# Swapping residues in an antibody Fv against a TfoX N-terminal domain protein

The surface this antibody covers has two characters. On one side, helices present aromatic and aliphatic side chains beside a glutamate. On the other, a strand and nearby loops carry arginines and lysines. The target is a bacterial TfoX N-terminal domain-containing protein, and the sequence may be just one domain of it.

Target: MAPKHDGFRDFVLDQLNGLPGLTHRAMFGGYGLYCGRVFFGIIHKGRLYFKTNAATAPRYREREMKRFRPNAKQTLNTYYEVPVDVLEDAGELTIWAQQASNL

Starting Fv: VH: QVQLQESGPGLVAPSQSLSITCTVSGFSLSKSVVNWVRQPPGKGLEWLGMIRRKGHKFYNSALKSRLSISKDNSKSQVFLKMNSLHTDDTARYYCARTKKDYIDYWGQGTTLTVSS VL: DIVLTQSPASLSASVGETVTITCRASGNIDGDLAWYQQKQGKSPQLLVYSASKLADGVPSRFSGSGSGTQYSLKINSLQPEDFGSYYCQHETYSTLTFGGGTKLEIK

Co-folded model of the target and the binder:
């Protein structure tokens, strides 16, 4: 269940205000992010993760970003934490979100 | 030489407002994250809030309704305002810089006493 | 929000002893933990960041370790200047939290 007050979620949603079709749903003890019907991102415990593939994952790994682990026993191998410099630049964040939603 | 220095009123009556200024030197405020932290006498450290390099602000949820953080990059100053003071707000107030995900420099702190 | 629980709350030890202070996080923090030392009447100072990396100028008798939700600060061969209070800390983009502190006193 997602936290009752989530300033980080509200910040992320505001940063992505320009992304058409953005919705969110409670999941993983946080939120899943959708662009239309496409699940592309995760907000969990103050961190943002985007979907990746073999072509896009390296830019996350070179910045030492870690994969999403919803609990101690699971890792979602294709979701990496978004770097802070991207997160706080709304234009750049939107570009990365669009890329993640089009994989 | 990185420095942070807090200045405030010292003594304030209950129900009034607090304003504390953090003046920084040796680094660019526009590229840095600054936190406000307080410590009541004999007690531990309590985070109040932060202001990110682009001006986004986050607050301790328990105190959010009474707090306001702002900055002036050109004057190298960060400001803390707290409304509706109680005697429980008596504490030493610090500003502190975040490097990546930890604090690397602290100010000396300034003591606020809330008393009639 | 992550809660950090330090133990013990206070600890008495003699010069030359080895002590360990623990910090437990309410959820996985992936090594994003710092330790601070605060001597009486002074501002806190960074000892350890990223769970195990010593800050510049910190003596090698200090070491940090841990992963997931469990973290420790170890002080080998205590010196007189090591007595004071110790705090663990975790920071995300939007939150910062401290443990409750551990007061290390001379026995």
């Amino acid at each position: 269940m997602a936290p009752k007050h989530d300033g980080f979620r509200d910040f992320v949603l505001d940063q992505l205000n320009g992304l058409p079709g953005l919705t969110h749903r409670a999941m993983f003890g946080g939120y899943g992010l959708y662009c239309g019907r496409v699940f592309f991102g995760i907000i969990h415990k103050g961190r943002l993760y985007f979907k990746t593939n073999a072509a896009t994952a390296p830019r996350y790994r070179e910045r030492e970003m870690k994969r999403f682990r919803p609990n101690a026993k699971q890792t979602l191998n294709t979701y990496y934490e978004v770097p802070v410099d991207v997160l706080e630049d709304a234009g750049e964040l939107t570009i990365w979100a669009q890329q993640a939603s089009n994989l | 030489q990185v420095q942070l220095q807090e200045s405030g009123p010292g003594l304030v009556a209950p129900s009034q407002s607090l304003s504390i200024t953090c003046t920084v030197s040796g680094f660019s405020l526009s590229k840095s994250v600054v936190n406000w932290v307080r410590q009541p006498p004999g007690k531990g450290l309590e985070w109040l809030g932060m202001i990110r390099r682009k001006g986004h602000k986050f607050y301790n949820s328990a105190l959010k309704s009474r707090l306001s953080i702002s900055k002036d990059n050109s004057k190298s100053q960060v400001f803390l305002k707290m409304n509706s003071l109680h005697t429980d707000d008596t504490a030493r107030y610090y500003c502190a810089r975040t490097k990546k995900d930890y604090i690397d420099y602290w100010g000396q702190g300034t003591t606020l006493t809330v008393s009639s | 929000d992550i809660v950090l629980t330090q133990s013990p709350a206070s600890l008495s030890a003699s010069v030359g002893e080895t002590v360990t202070i623990t910090c437990r996080a309410s959820g996985n923090i992936d090594g994003d933990l710092a330790w601070y030392q605060q001597k009486q009447g002074k501002s806190p100072q960074l000892l350890v960041y990223s769970a195990s990396k010593l800050a510049d100028g910190v003596p090698s008798r200090f070491s940090g370790s841990g992963s997931g939700t469990q973290y420790s600060l170890k002080i080998n061969s205590l010196q007189p200047e090591d007595f004071g209070s110790y705090y663990c800390q975790h920071e995300t983009y939007s939150t910062l939290t401290f443990g409750g502190g551990t007061k290390l006193e001379i026995k």

Every structure and every verdict on binding here is a prediction from a computed model, with nothing measured. Numbering runs sequentially along each chain, without an antibody numbering scheme.

At the start, light-chain Y93 in CDR-L3 lies against target F8, F11, V84, L87 and E88. From CDR-H2, heavy-chain H56 and F58 meet target F11, and heavy-chain R53 forms a salt bridge with target E88. From CDR-L1, light-chain D30 pairs with target R47 and R69, and light-chain D32 with R47. Each step is made on, and compared with, the best design so far, called the incumbent.

## Step 1: heavy-chain R53L, light-chain I29L and Y93P

The binder is changed by these swaps, and what follows is a large predicted impairment. The model cannot place the variant reliably. Leucine cannot keep heavy-chain R53's salt bridge to target E88, and proline lacks light-chain Y93's broad aromatic face. Either loss could outweigh the swap at light-chain I29, which only grazes target R47.

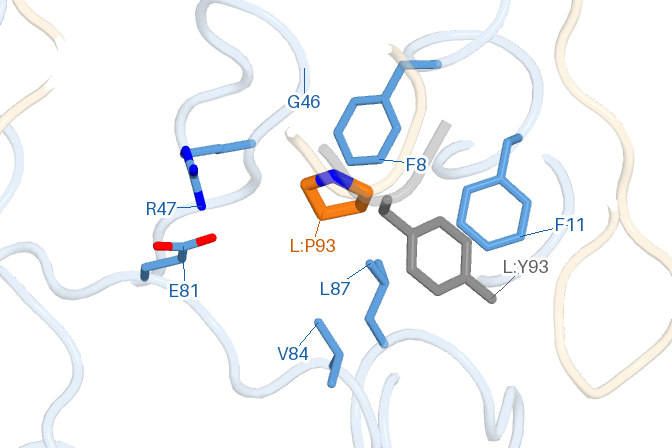
Light-chain Y93P near target F8, F11, V84 and L87, with the old side chain gray, the new one orange and target residues blue. These views use one predicted model apiece and draw its polar contacts as dashes; some don't hold up in repeat predictions, and the text doesn't count them.

## Step 2: heavy-chain R52Y and F58L, light-chain D30T

Introduced together, these swaps leave the predicted affinity badly compromised. No dependable pose emerges. Threonine lacks the charge that pairs light-chain D30 with target R47 and R69, and leucine removes a heavy-chain ring from target F11. Heavy-chain R52 only brushes target V84 and E88, but its charge goes too.

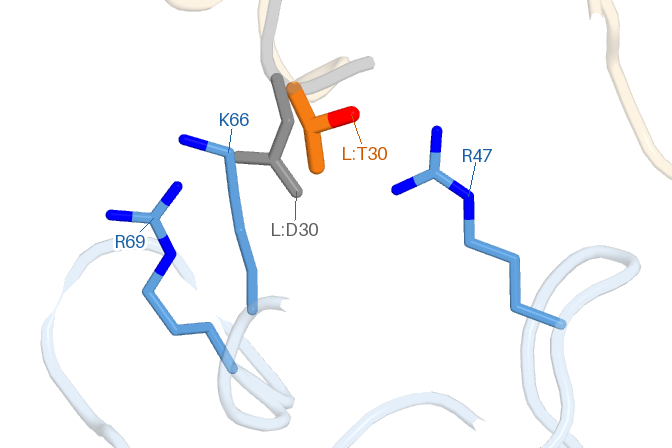
Light-chain D30T, laid onto the earlier pose, with target R47, K66 and R69.

## Step 3: heavy-chain R53K, light-chain S94N

With this pair, the binder is predicted to hold the target more loosely. Light-chain N94 touches target F8, as the serine did. Heavy-chain K53, however, hardly reaches target E88 and loses the salt bridge. Lysine is shorter than arginine and lacks its forked hydrogen-bonding head, so charge alone may be insufficient here.

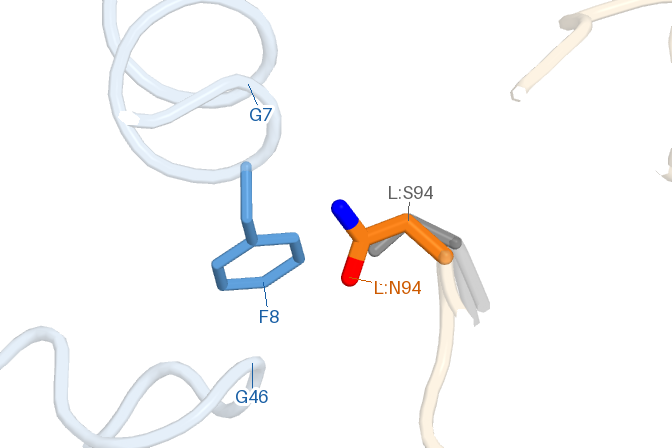
Light-chain S94N beside target G7, F8 and G46.

## Step 4: heavy-chain F58N, light-chain Y93N

The predicted effect of these swaps is that binding gets much weaker. The model settles on no trustworthy complex. Both original rings lie against target F11, and small polar amides are probably poor cover for such a nonpolar surface.

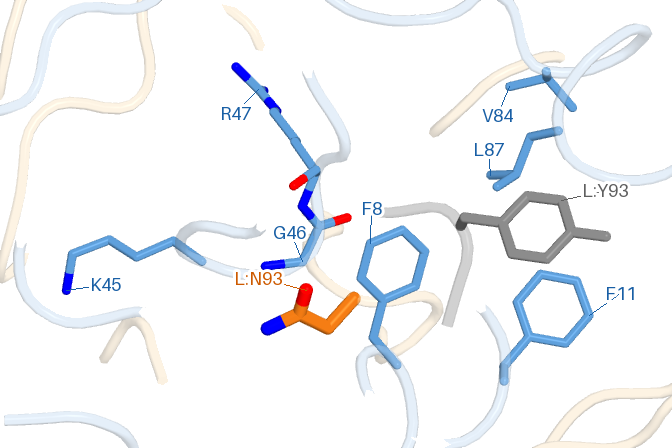
Light-chain Y93N, laid onto the earlier pose, near target F8, F11, V84 and L87.

## Step 5: light-chain N28S, T92W and Y93A

In simulations of the complex, this variant binds far less favorably than the incumbent. Its placement is uncertain. Light-chain N28 only skims target R69, and light-chain T92 skims target K45 and G46. Cutting light-chain Y93 down to alanine is the more obvious loss, although the neighboring tryptophan could also crowd the interface.

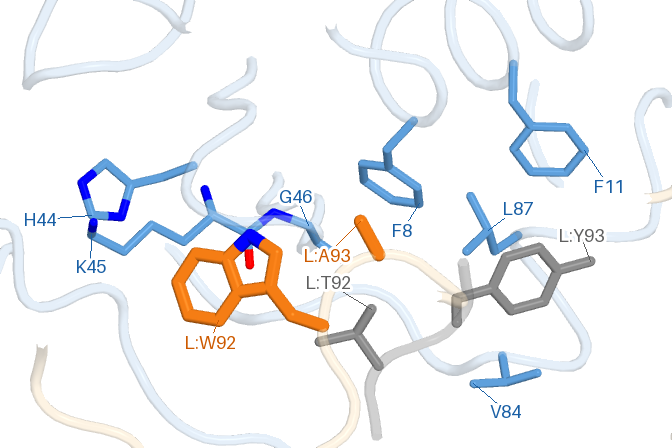
Light-chain Y93A and T92W, laid onto the earlier pose, near target F8, F11, K45 and G46.

## Step 6: heavy-chain T98S, light-chain Y93F and S94F

These swaps bring a predicted impairment of binding. The pose shifts: light-chain F93 keeps target F8 but otherwise moves to K45 and G46, while light-chain F94 takes over target F11 and L87. The adjacent rings may be competing for one patch. Heavy-chain R52 gains contact with target E88, and heavy-chain position 98, in CDR-H3, makes no lasting contact before or after.

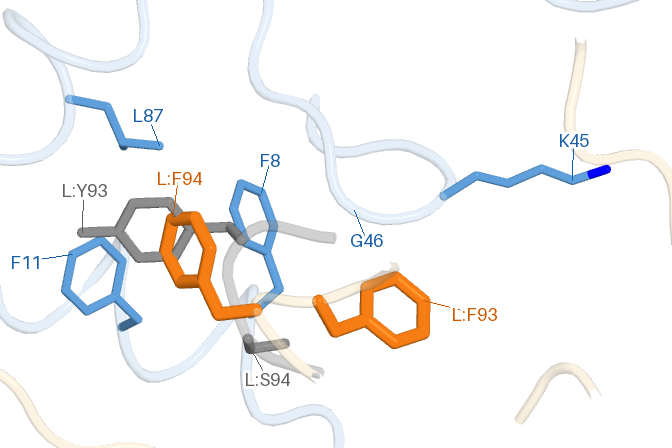
Light-chain Y93F and S94F, with the old binder laid onto the new pose, near target F8, F11, K45 and L87.

## Step 7: heavy-chain R52P, light-chain T92S and S94N

This combination gives a severely compromised predicted affinity. No reliable pose is found. Heavy-chain R52 and light-chain T92 make only marginal contacts, and light-chain N94 could still reach target F8 in step 3, so contacts explain little. Proline may distort CDR-H2.

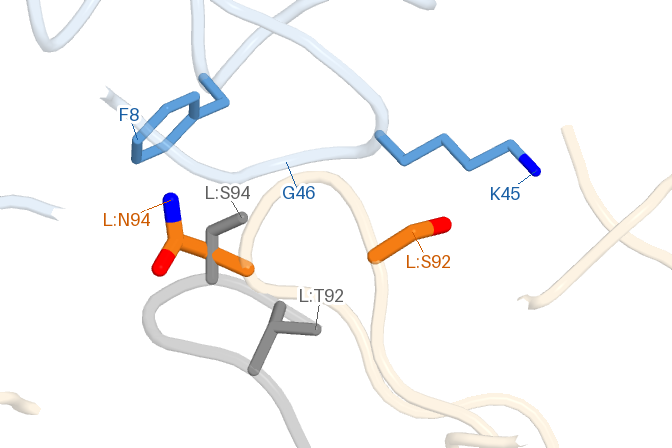
Light-chain S94N and T92S beside target F8, K45 and G46.

## Step 8: light-chain N28W, Y93F and S94A

With these swaps, the binder is predicted to grip the target more tightly. Light-chain W28 spreads over target R69 and A72, where asparagine only grazed R69. Light-chain F93 loses tyrosine's hydrogen bond to target E88 but keeps its packing, light-chain A94 stays on target F8, and light-chain D30 gains a salt bridge to target K66.

Y93F also appears in step 6, which suggests that the ring prefers a small neighbor. No swap is isolated, and all three carry forward in the new incumbent.

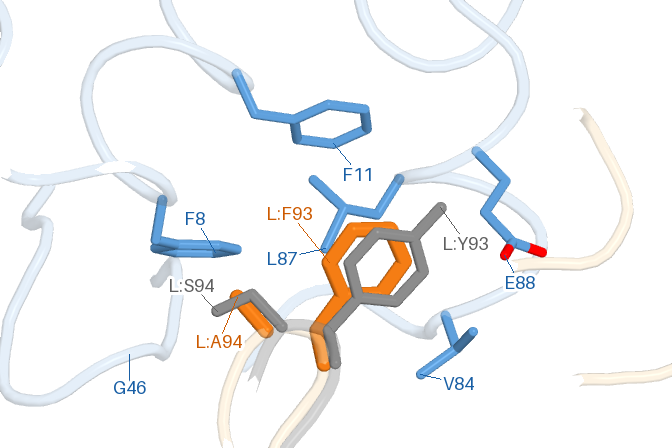
Light-chain Y93F and S94A with target F8, F11, V84, L87 and E88.

## Step 9: light-chain D30L, D32E and F93Y

The expected effect here is weaker binding. Light-chain Y93 regains its hydrogen bond to target E88, and light-chain E32 preserves the salt bridge to target R47. Light-chain L30 still touches target K66 but loses the aspartate's salt bridge and backbone hydrogen bond to it, a plausible source of the decline.

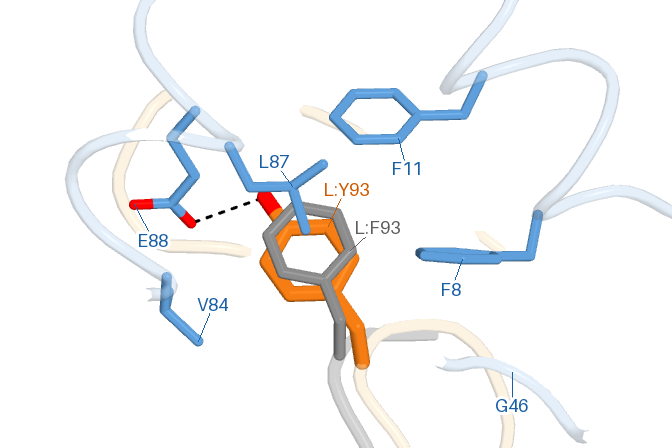
Light-chain F93Y with target F8, F11, V84, L87 and E88.

## Step 10: heavy-chain R52F, light-chain W28N and F93Y

In simulations, this variant binds much less favorably than the incumbent. Heavy-chain R52, which now forms a salt bridge with target E88, gives way to a ring that merely rests against it. Light-chain N28 surrenders the tryptophan's packing, and light-chain Y93 leaves target F11 and E88, hydrogen-bonding to the V84 backbone. New links from light-chain D32 to target K66 and light-chain E91 to target R47 apparently cannot compensate.

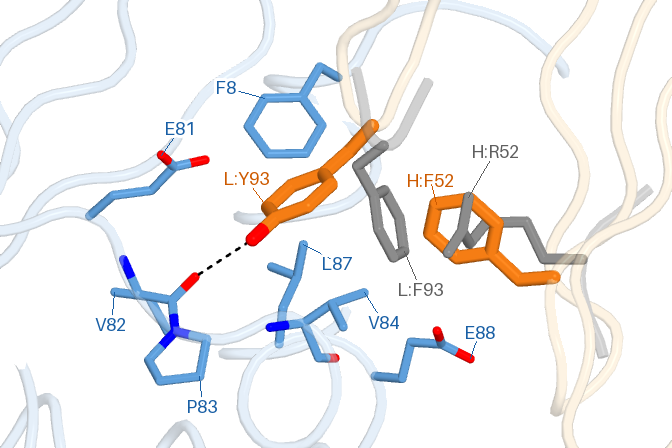
Light-chain F93Y and heavy-chain R52F near target F8, V84, L87 and E88.

## Step 11: heavy-chain K54D, light-chain D30P and T92Q

What follows from these swaps is a large predicted impairment. The model finds no convincing arrangement. Heavy-chain K54 lies at the edge of target E88 and D89, where aspartate could be repelled. Proline removes the charge and backbone NH of light-chain D30, which faces target K66. Light-chain T92 has only faint contacts to lose.

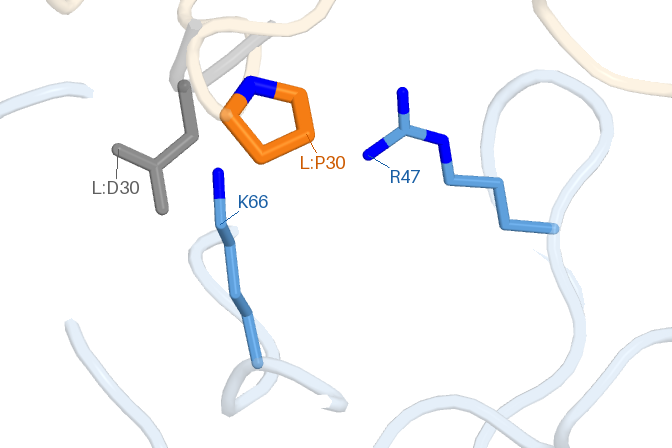
Light-chain D30P, laid onto the earlier pose, with target R47 and K66.

## Step 12: heavy-chain R52K, light-chain F93L

Introduced into the incumbent, this pair sharply compromises the predicted affinity. The pose is unresolved, although both swaps look conservative. Lysine may not reproduce heavy-chain R52's salt bridge to target E88, and leucine may not span the patch that light-chain F93 covers.

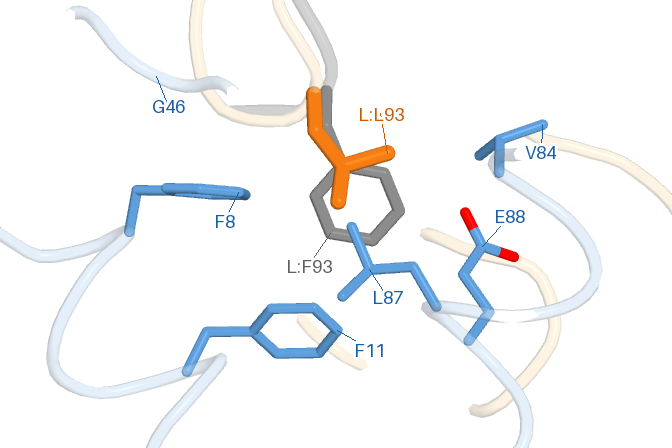
Light-chain F93L among target F8, F11, V84, L87 and E88.

## Step 13: light-chain D32T, T92L and T95S

The binder carrying these swaps is predicted to bind more tightly. Light-chain L92 settles against target R47, which threonine only brushed. Light-chain T32 gives up the aspartate's salt bridge to that arginine, light-chain D30 loses its bridge to target K66, and light-chain position 95 stays out of steady contact.

Arginine has a nonpolar stalk, and covering it may be worth more than exposed ion pairs. That bridge to K66 also seems dispensable, so it cannot be assumed to explain step 9. All three swaps join the incumbent.

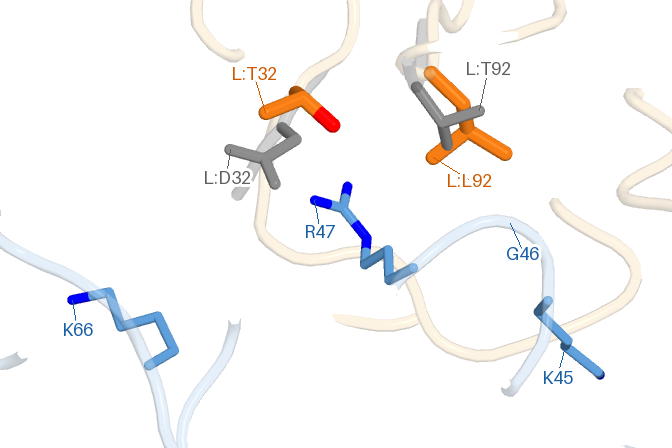
Light-chain T92L and D32T near target K45, G46, R47 and K66.

## Step 14: heavy-chain H56F, light-chain G31D

The predicted effect of this pair is that binding gets stronger. Heavy-chain F56 keeps histidine's contact with target F11 and adds E88, which heavy-chain K54 now leans on too. A less polar ring plausibly suits this spot. Light-chain D31, like the glycine, makes no persistent contact, though it could act indirectly. Both swaps carry forward.

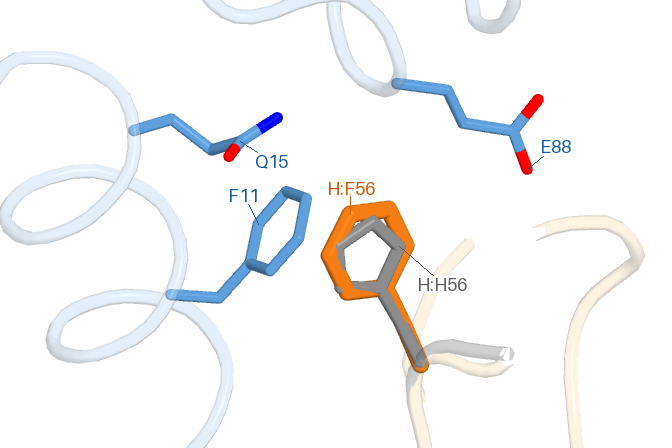
Heavy-chain H56F with target F11, Q15 and E88.

## Step 15: heavy-chain R53Y and F56G, light-chain F93K

In simulations, this variant binds far less favorably than the incumbent. It cannot be positioned with confidence. The swaps remove heavy-chain R53's salt bridge to target E88, strip a heavy-chain ring from target F11, and put a light-chain charge where the nonpolar patch lies. Any of these could be costly.

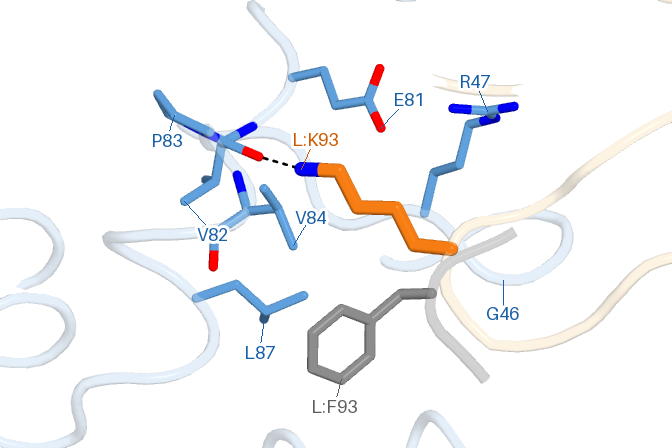
Light-chain F93K near target R47, E81, V84 and L87.

## Step 16: heavy-chain F56Y and F58L, light-chain L92T

These changes lead to a large predicted impairment. The pose shifts, with heavy-chain Y56 keeping target F11 but trading E88 for a hydrogen bond to D14. Heavy-chain L58 meets target G7 instead of F11, and light-chain T92 lets go of target R47. Heavy-chain K54 and light-chain W28 and D30 also lose their packing against target E88, R69 and K66, respectively. The new hydrogen bond seems a poor exchange.

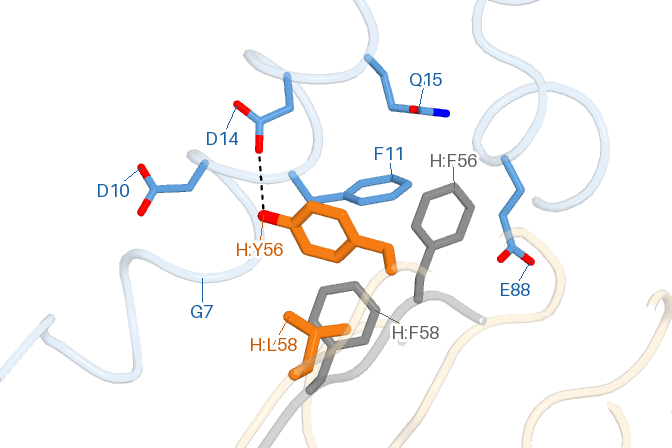
Heavy-chain F56Y and F58L near target G7, F11, D14 and E88.

## Step 17: light-chain I29Q, H90W and F93H

Together, these swaps give a greatly compromised predicted affinity. No credible pose results. Histidine is smaller and more polar than light-chain F93. Light-chain I29 hydrogen-bonds to target R47 through its backbone and light-chain H90 only grazes that residue, so their replacements may act by disturbing loop shape.

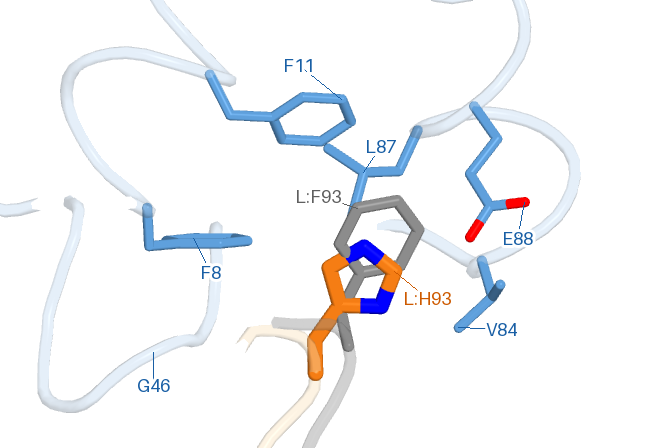
Light-chain F93H among target F8, F11, V84, L87 and E88.

## The resulting design

The incumbent from step 14 is the best overall, with a confidently modelled interface and far better predicted binding than the start. It carries heavy-chain H56F and light-chain N28W, G31D, D32T, T92L, Y93F, S94A and T95S.

Final Fv: VH: QVQLQESGPGLVAPSQSLSITCTVSGFSLSKSVVNWVRQPPGKGLEWLGMIRRKGFKFYNSALKSRLSISKDNSKSQVFLKMNSLHTDDTARYYCARTKKDYIDYWGQGTTLTVSS VL: DIVLTQSPASLSASVGETVTITCRASGWIDDTLAWYQQKQGKSPQLLVYSASKLADGVPSRFSGSGSGTQYSLKINSLQPEDFGSYYCQHELFASLTFGGGTKLEIK

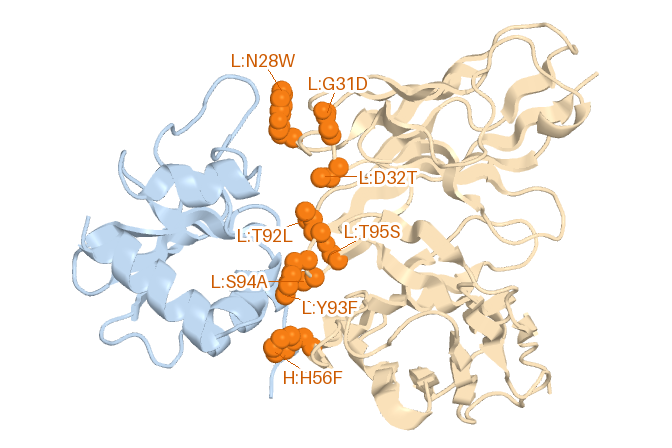
The whole final complex, with the target pale blue, the binder pale orange and the side chains that differ from the start as orange spheres.

## What this target wants

Because the swaps come in groups, each preference is an inference. The predictions favor aromatic cover of the helical patch: phenylalanine or tyrosine at light-chain 93 against target F8, F11, V84 and L87, a small neighbor such as alanine at light-chain 94, and phenylalanines at heavy-chain 56 and 58 against target F11. Around target E88, they favor keeping heavy-chain R52 and R53 for their salt bridges, with K54 alongside.

On the basic side, they favor nonpolar bulk, with light-chain W28 over target R69 and A72 and light-chain L92 against target R47. In the final model, light-chain T32 and the I29 backbone hydrogen-bond to R47, while light-chain D30 rests against target K66.

The predictions argue against smaller or charged residues at light-chain 93, a second ring at light-chain 94, and replacing light-chain D30, heavy-chain F58 or either CDR-H2 arginine, even when the arginine becomes lysine.